Side-chain swaps in a nanobody designed against an Rrf2 family regulator

The target is an Rrf2 family transcriptional regulator from Planctomycetales. The site addressed here is mostly helical, with a few loop residues, and mixes acidic side chains, arginines and small uncharged residues. All structures and binding effects described below are inferred by computation, and none is an experimental observation.

Target sequence: MKLSRAALYGLHCLLQLAENDQQGPVPCRALAERGRMPERFLLQVLRTMVNADLLVSTRGVEGGYRLARPAAEITLLDLVEATEGKLTPEPPDVGNLSPAVSAQITAGLAEAVDAQRRCLAGVTMAELLAAEPEQADQHAVAG

Starting nanobody sequence: EVQLVESGGGVVQPGGSLRLSCVASRISISGSVMAWYRQTPGNQRDWLATIKSDGKTYYADSVKGRFTVSRDNAKNTVYLQMNSLRPEDTALYYCRDNVFDYWGQGTLVTVSS

Predicted structure:
Amino acid sequence: MKLSRAALYGLHCLLQLAENDQQGPVPCRALAERGRMPERFLLQVLRTMVNADLLVSTRGVEGGYRLARPAAEITLLDLVEATEGKLTPEPPDVGNLSPAVSAQITAGLAEAVDAQRRCLAGVTMAELLAAEPEQADQHAVAG
Amino acid sequence: EVQLVESGGGVVQPGGSLRLSCVASRISISGSVMAWYRQTPGNQRDWLATIKSDGKTYYADSVKGRFTVSRDNAKNTVYLQMNSLRPEDTALYYCRDNVFDYWGQGTLVTVSS
């Protein structure tokens, strides 16, 4: 499994916002500059994350984005499903497979998807922040 | 159909304790990430606690030290032990399976003298 570019950029934004949660909303341009991400593409990713209730946008001069929920509640599964859609088993219908063979393939795919969901739901943004090295000379992802 | 059923709510005096239960049916919780939320009228649901499949727990600041989430995978049940209850803990309490996004219907907790 590989995270899409949208998911990777979204992850970077979640970590930036989680690190600076008490400092107020962060505009798209600032997130993009800090993460070296294309601003126009990132704006689409941020809108998707607002629609998925991971972020809240605020308008105005001091507007921008903040986490909609605490970093300890937000997971990699939340991020992946916001940027890539729900992880569901979608067996391909080849058209000439027997019902018994198709059922076994479908069961295997469902088990694989369930395992993906369990693993991703177990990783929170708070855990990823806590994985920062203990030494003070490490560069932070957010500034 | 998958169901999460909360129970154990009721009326309790300030400083008292309650233990909520969430029993799952037609889904195993043993590999799942389970959480508790609460809601007061006119407000959004507030996250309270999460328990991962490996037993690691996380708490919202408002309940840390007073509430304890636990799980009994053999009984397919998640618990919320609520101690030192306050009137502001009065709410409808929900159980959620965070992996598959299932919600219970809630159990009412009222803290009043």

Numbering runs sequentially along each chain and follows no antibody scheme. In the starting model, the binder's framework residues Y37 and W47 together cover target P70, A72 and E73. In CDR2, K52, K56 and Y58 gather around target E127, while V33 in CDR1 rests against target A121. In CDR3, V99 and F100 lie along the target helix bearing D114, R117 and R118. Each design is made from, and compared with, the best one so far, called the baseline.

(1) With S32→D in CDR1, predicted binding is stronger than for the starting nanobody. The serine has no lasting contact with the target, whereas the aspartate forms a salt bridge with target R118. Binder V99 loses its contact with target A121, but the new charge pair appears to outweigh that loss. This design becomes the baseline.

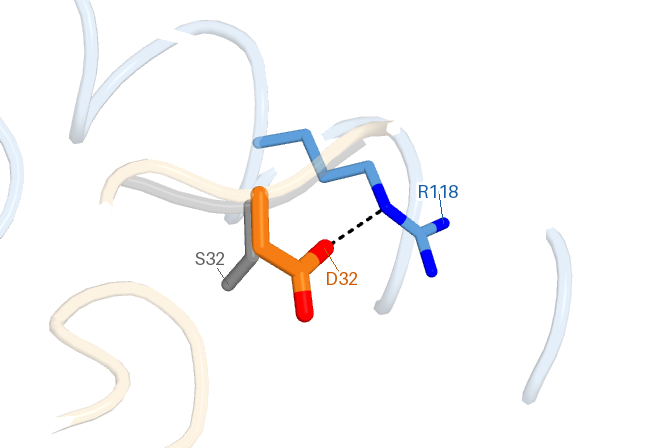
S32→D beside target R118, with the old side chain in gray, the new one in orange and the target in blue. Each close-up shows one of several predicted models, with close polar atoms joined by dashes; only those that persist from model to model count as bonds in the text.

(2) K56→T in CDR2 leaves predicted affinity essentially unchanged. The lysine forms a salt bridge with target E127, and the shorter threonine makes no steady contact. That bridge seems dispensable, perhaps because binder K52 already pairs with the same glutamate. The baseline keeps K56.

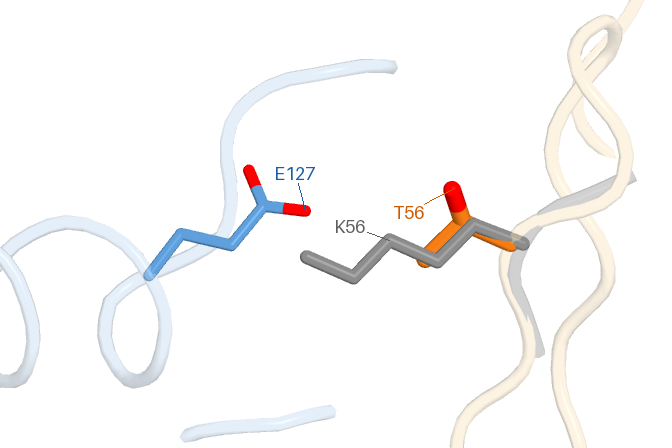
K56→T, shown with target E127.

(3) The CDR3 swap N98→K outperforms the baseline in silico. Where the asparagine only grazes target L77 and A121, the lysine donates a hydrogen bond to the backbone of target E73. Its long, flexible chain also brings a positive charge toward the acidic E73 and D78, which probably suits this part of the surface. K98 is carried forward with D32.

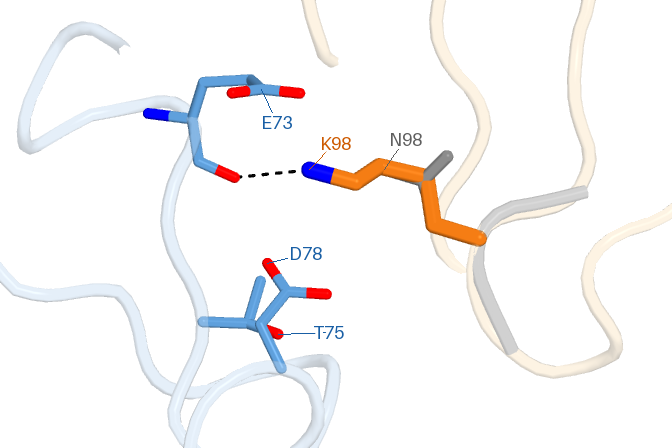
N98→K among target E73, T75 and D78.

(4) G31→D in CDR1 performs on a par with the baseline in silico. The glycine makes only glancing contact with target R118, and the aspartate lies against that arginine without forming a salt bridge. With binder D32 already paired to R118, a second acid may have little to add. The swap is not kept.

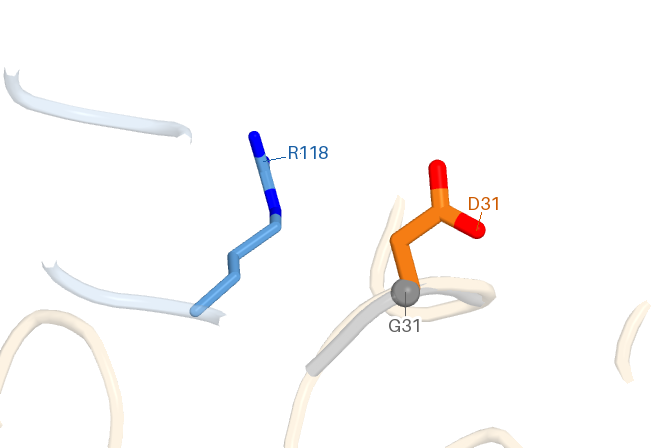
G31→D next to target R118.

(5) Predicted affinity decreases sharply with the double CDR3 swap R96→F/V99→F. In the baseline, R96 just brushes target E73, while V99 sits against target R117 and R118 and hydrogen-bonds to R117 through its own backbone. The new design cannot be placed on the target with confidence, so its contacts offer no explanation. Added aromatic bulk may crowd the interface or reshape the loop, but neither swap can be singled out, and both are dropped.

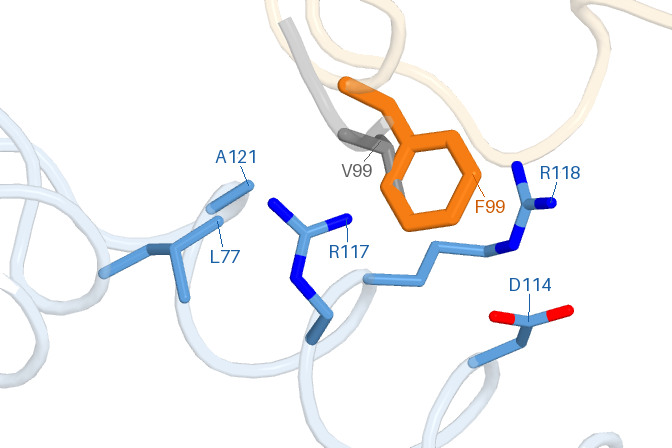
V99→F, with target L77, D114, R117, R118 and A121.

(6) G31→L/K98→R makes no appreciable difference to predicted binding. The leucine leans on target R118, which the glycine hardly reaches. The arginine keeps the hydrogen bond to the backbone of target E73 and adds a salt bridge with target D78, but it also approaches the positively charged target R69. Attraction and repulsion may roughly cancel, although the paired swap leaves this uncertain. The baseline stands.

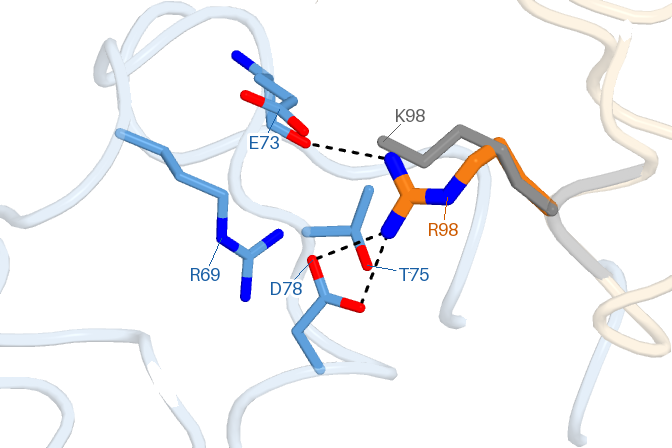
K98→R, with target R69, E73, T75 and D78.

(7) After S28→T in CDR1, predicted affinity stays about level. Neither serine nor threonine makes a sustained contact with the target, so the added methyl group presumably has nothing to act on. The baseline is unchanged.

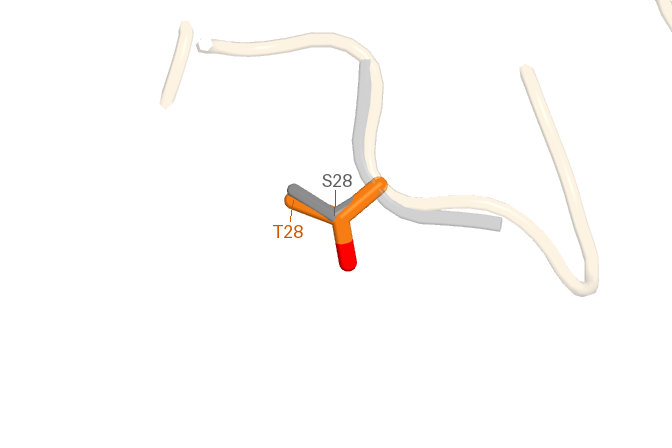
S28→T, with no target residue near enough to be drawn.

(8) The design carrying D32→A/V33→I in CDR1 underperforms in silico. Alanine gives up the salt bridge with target R118 and makes no steady contact in its place, while isoleucine rests on target A121 as valine does. The lost charge pair is the likelier cause, though this design alone cannot separate the two swaps. Neither is adopted.

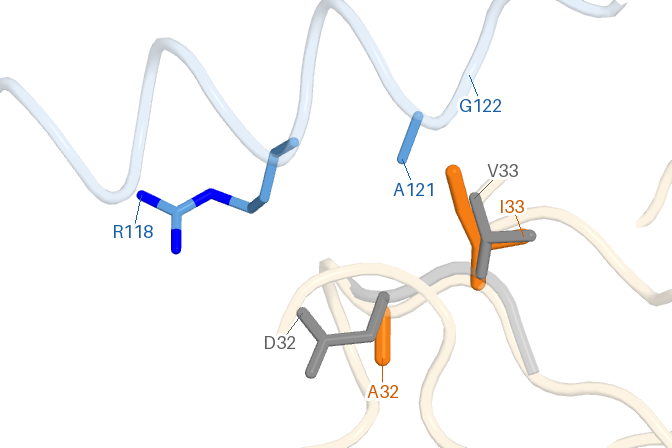
D32→A/V33→I, near target R118, A121 and G122.

(9) Predicted binding is weaker with Y58→R/F100→Y, which alters both CDR2 and CDR3. Y58 lies against target A72 and E127 and hydrogen-bonds to the latter, whereas the arginine only skims A72, A126 and E127, forming no salt bridge despite its charge. At binder position 100, tyrosine stays against target D114 and gains a hydrogen bond to it, but loses the phenylalanine's packing with R117 and R118. Either loss of ring contact could account for the result, and the baseline is retained.

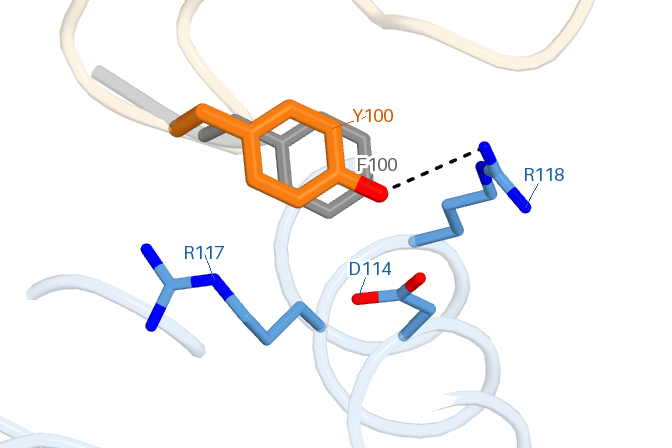
F100→Y, with target D114, R117 and R118.

(10) G31→F/F100→M also decreases predicted affinity. The new ring at binder position 31 settles against target R118, but the methionine at 100 contacts only D114, giving up R117 and R118. Since the other designs that enlarge residue 31 are neutral, suspicion falls on the loss of F100, although the effects are not isolated. Both swaps are discarded.

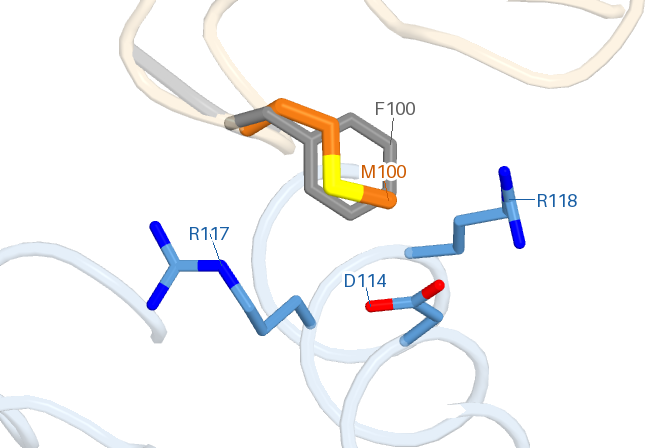
F100→M beside target D114, R117 and R118.

(11) On its own, V33→I leaves predicted binding much as it is. Both side chains sit against target A121, and the extra carbon brings no new contact, so the baseline keeps valine. Because isoleucine is tolerated here, the decline in design 8 can reasonably be assigned to D32→A and the loss of its salt bridge.

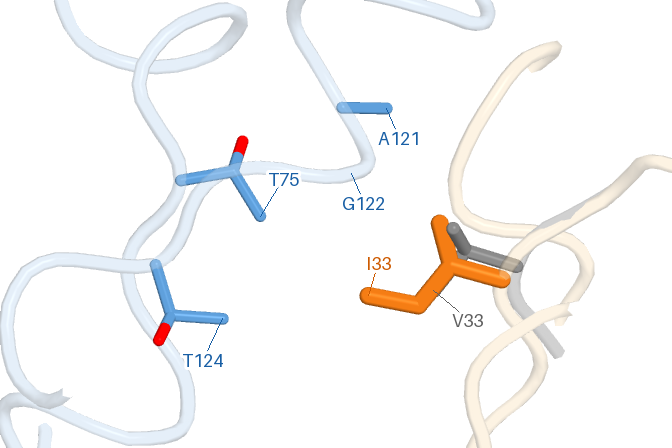
V33→I, with target T75, A121, G122 and T124.

(12) Predicted affinity increases with S28→T/Y58→F. Binder residue 28 still has no steady partner. At 58, phenylalanine forgoes the hydrogen bond to target E127, remains against A72 and E127, and now meets T124 as well, while binder K52 gains close packing with E127. As S28→T alone is neutral in design 7, the gain probably comes from Y58→F, whose ring may seat more snugly without the hydroxyl. Both swaps enter the baseline.

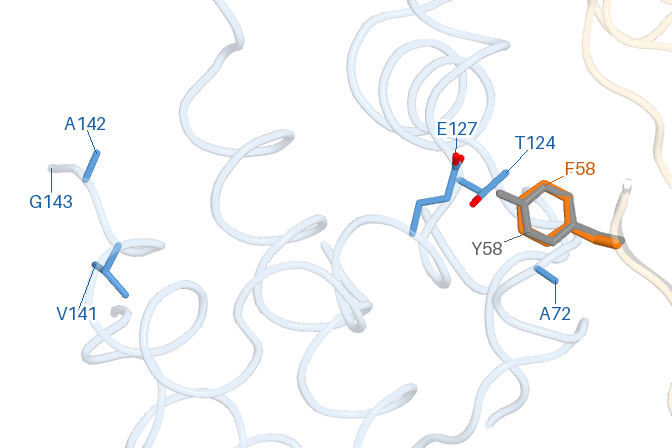
Y58→F, with target residues including A72, T124 and E127.

(13) F100→Y, made singly on the new baseline, underperforms in silico. The tyrosine keeps contact with target D114 and this time hydrogen-bonds to R118, but its ring no longer lies against either R117 or R118. Binder K52 also loses its packing with target E127. As design 9 suggests, a hydrogen bond from this position seems a poor exchange for ring contact with the arginines. F100 stays.

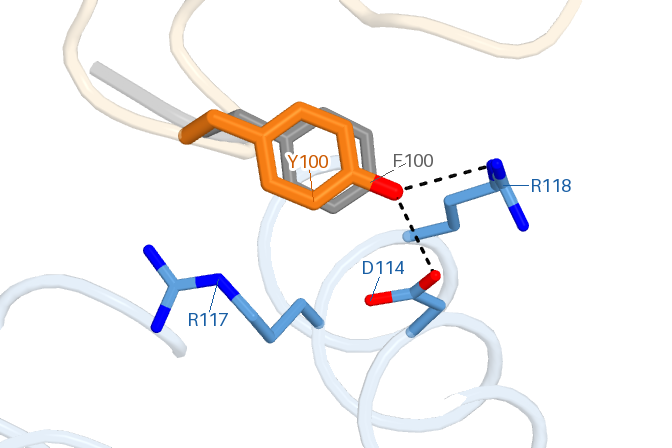
F100→Y alongside target D114, R117 and R118.

(14) With F100→N, predicted binding is again weaker. The small, polar asparagine scarcely reaches target R117, whereas phenylalanine spans D114, R117 and R118. Although these target residues are charged, their methylene groups and the flat faces of the arginines probably make a good seat for a nonpolar ring. The swap is rejected.

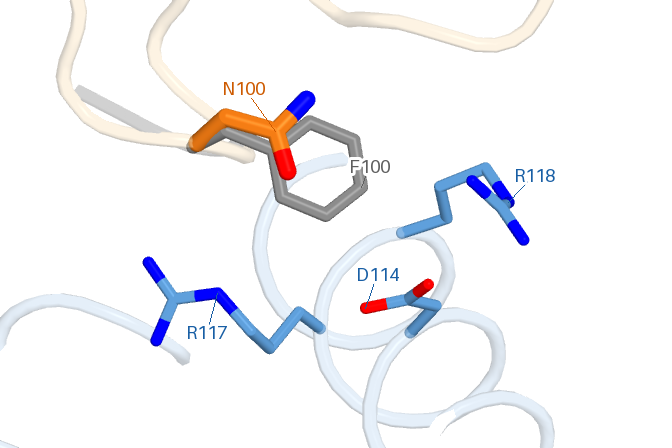
F100→N, with target D114, R117 and R118.

(15) The reversion K98→N decreases predicted affinity. In the current baseline, the lysine forms both a hydrogen bond to the backbone of target E73 and a salt bridge with its side chain. Asparagine makes neither and merely brushes target L77, and the packing of binder K52 against target E127 is lost too. The result agrees with design 3, and K98 is kept.

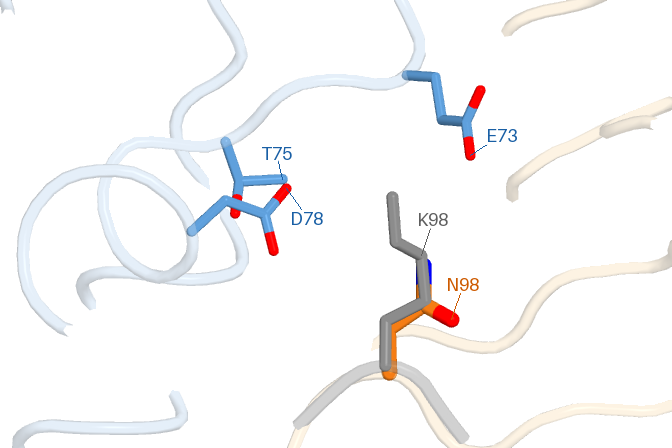
K98→N among target E73, T75 and D78.

(16) K98→Y makes predicted binding much weaker. Tyrosine preserves the hydrogen bond to the backbone of target E73 but cannot form the salt bridge, so that hydrogen bond alone is unlikely to explain the value of lysine. Positive charge better fits all the variants, including the arginine tolerated in design 6. The contacts do not explain why tyrosine fares worse than asparagine, though its rigid bulk may contribute. The baseline keeps lysine.

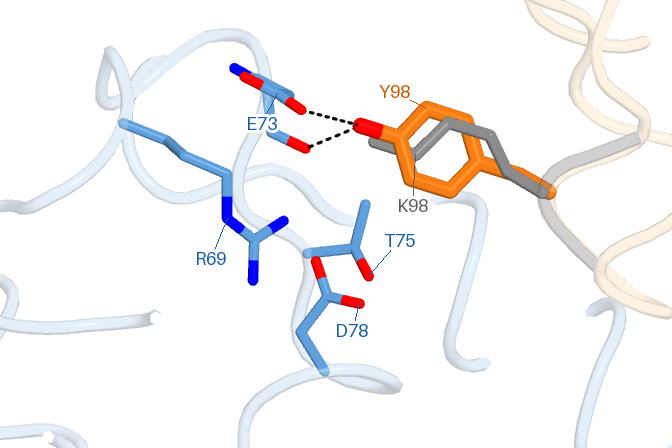
K98→Y, with target R69, E73, T75 and D78.

The best design overall is design 12, which carries S28→T/S32→D/Y58→F/N98→K. It far outperforms the starting nanobody in silico, and its interface is modelled with confidence.

Final nanobody sequence: EVQLVESGGGVVQPGGSLRLSCVASRITISGDVMAWYRQTPGNQRDWLATIKSDGKTFYADSVKGRFTVSRDNAKNTVYLQMNSLRPEDTALYYCRDKVFDYWGQGTLVTVSS

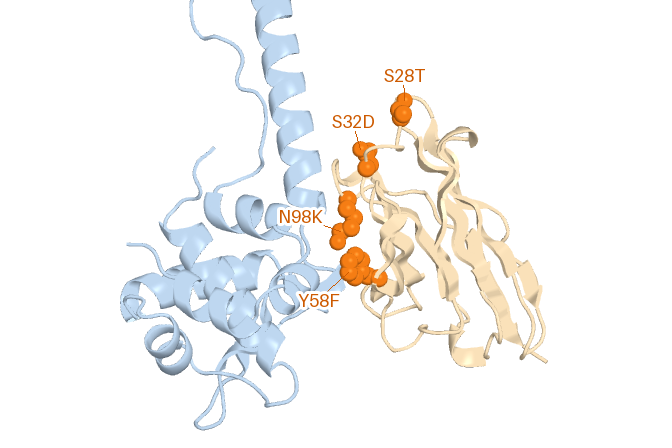
The whole final complex, with the target in pale blue, the binder in pale orange and the side chains that differ from the start as orange spheres.

For this target, the predictions favor two well-placed charges and two nonpolar rings. The charges are an aspartate at binder position 32, facing target R118, and a lysine at 98, facing target E73. Arginine appears acceptable at 98, but comes close to target R69. The rings are phenylalanines, one at 58 over target A72, T124 and E127, and one at 100 across target D114, R117 and R118. Binder Y37, W47, K52 and V99 supply further modelled contacts, although none is varied alone. Binder positions 28, 31, 33 and 56 tolerate some change without evident benefit.

The predictions disfavor removing the charge at 32 or 98, especially by placing tyrosine at 98, and introducing phenylalanines at 96 and 99 together. They also disfavor more polar replacements for the rings at 58 and 100, where even tyrosine, with its added hydrogen bond, is expected to serve less well than phenylalanine.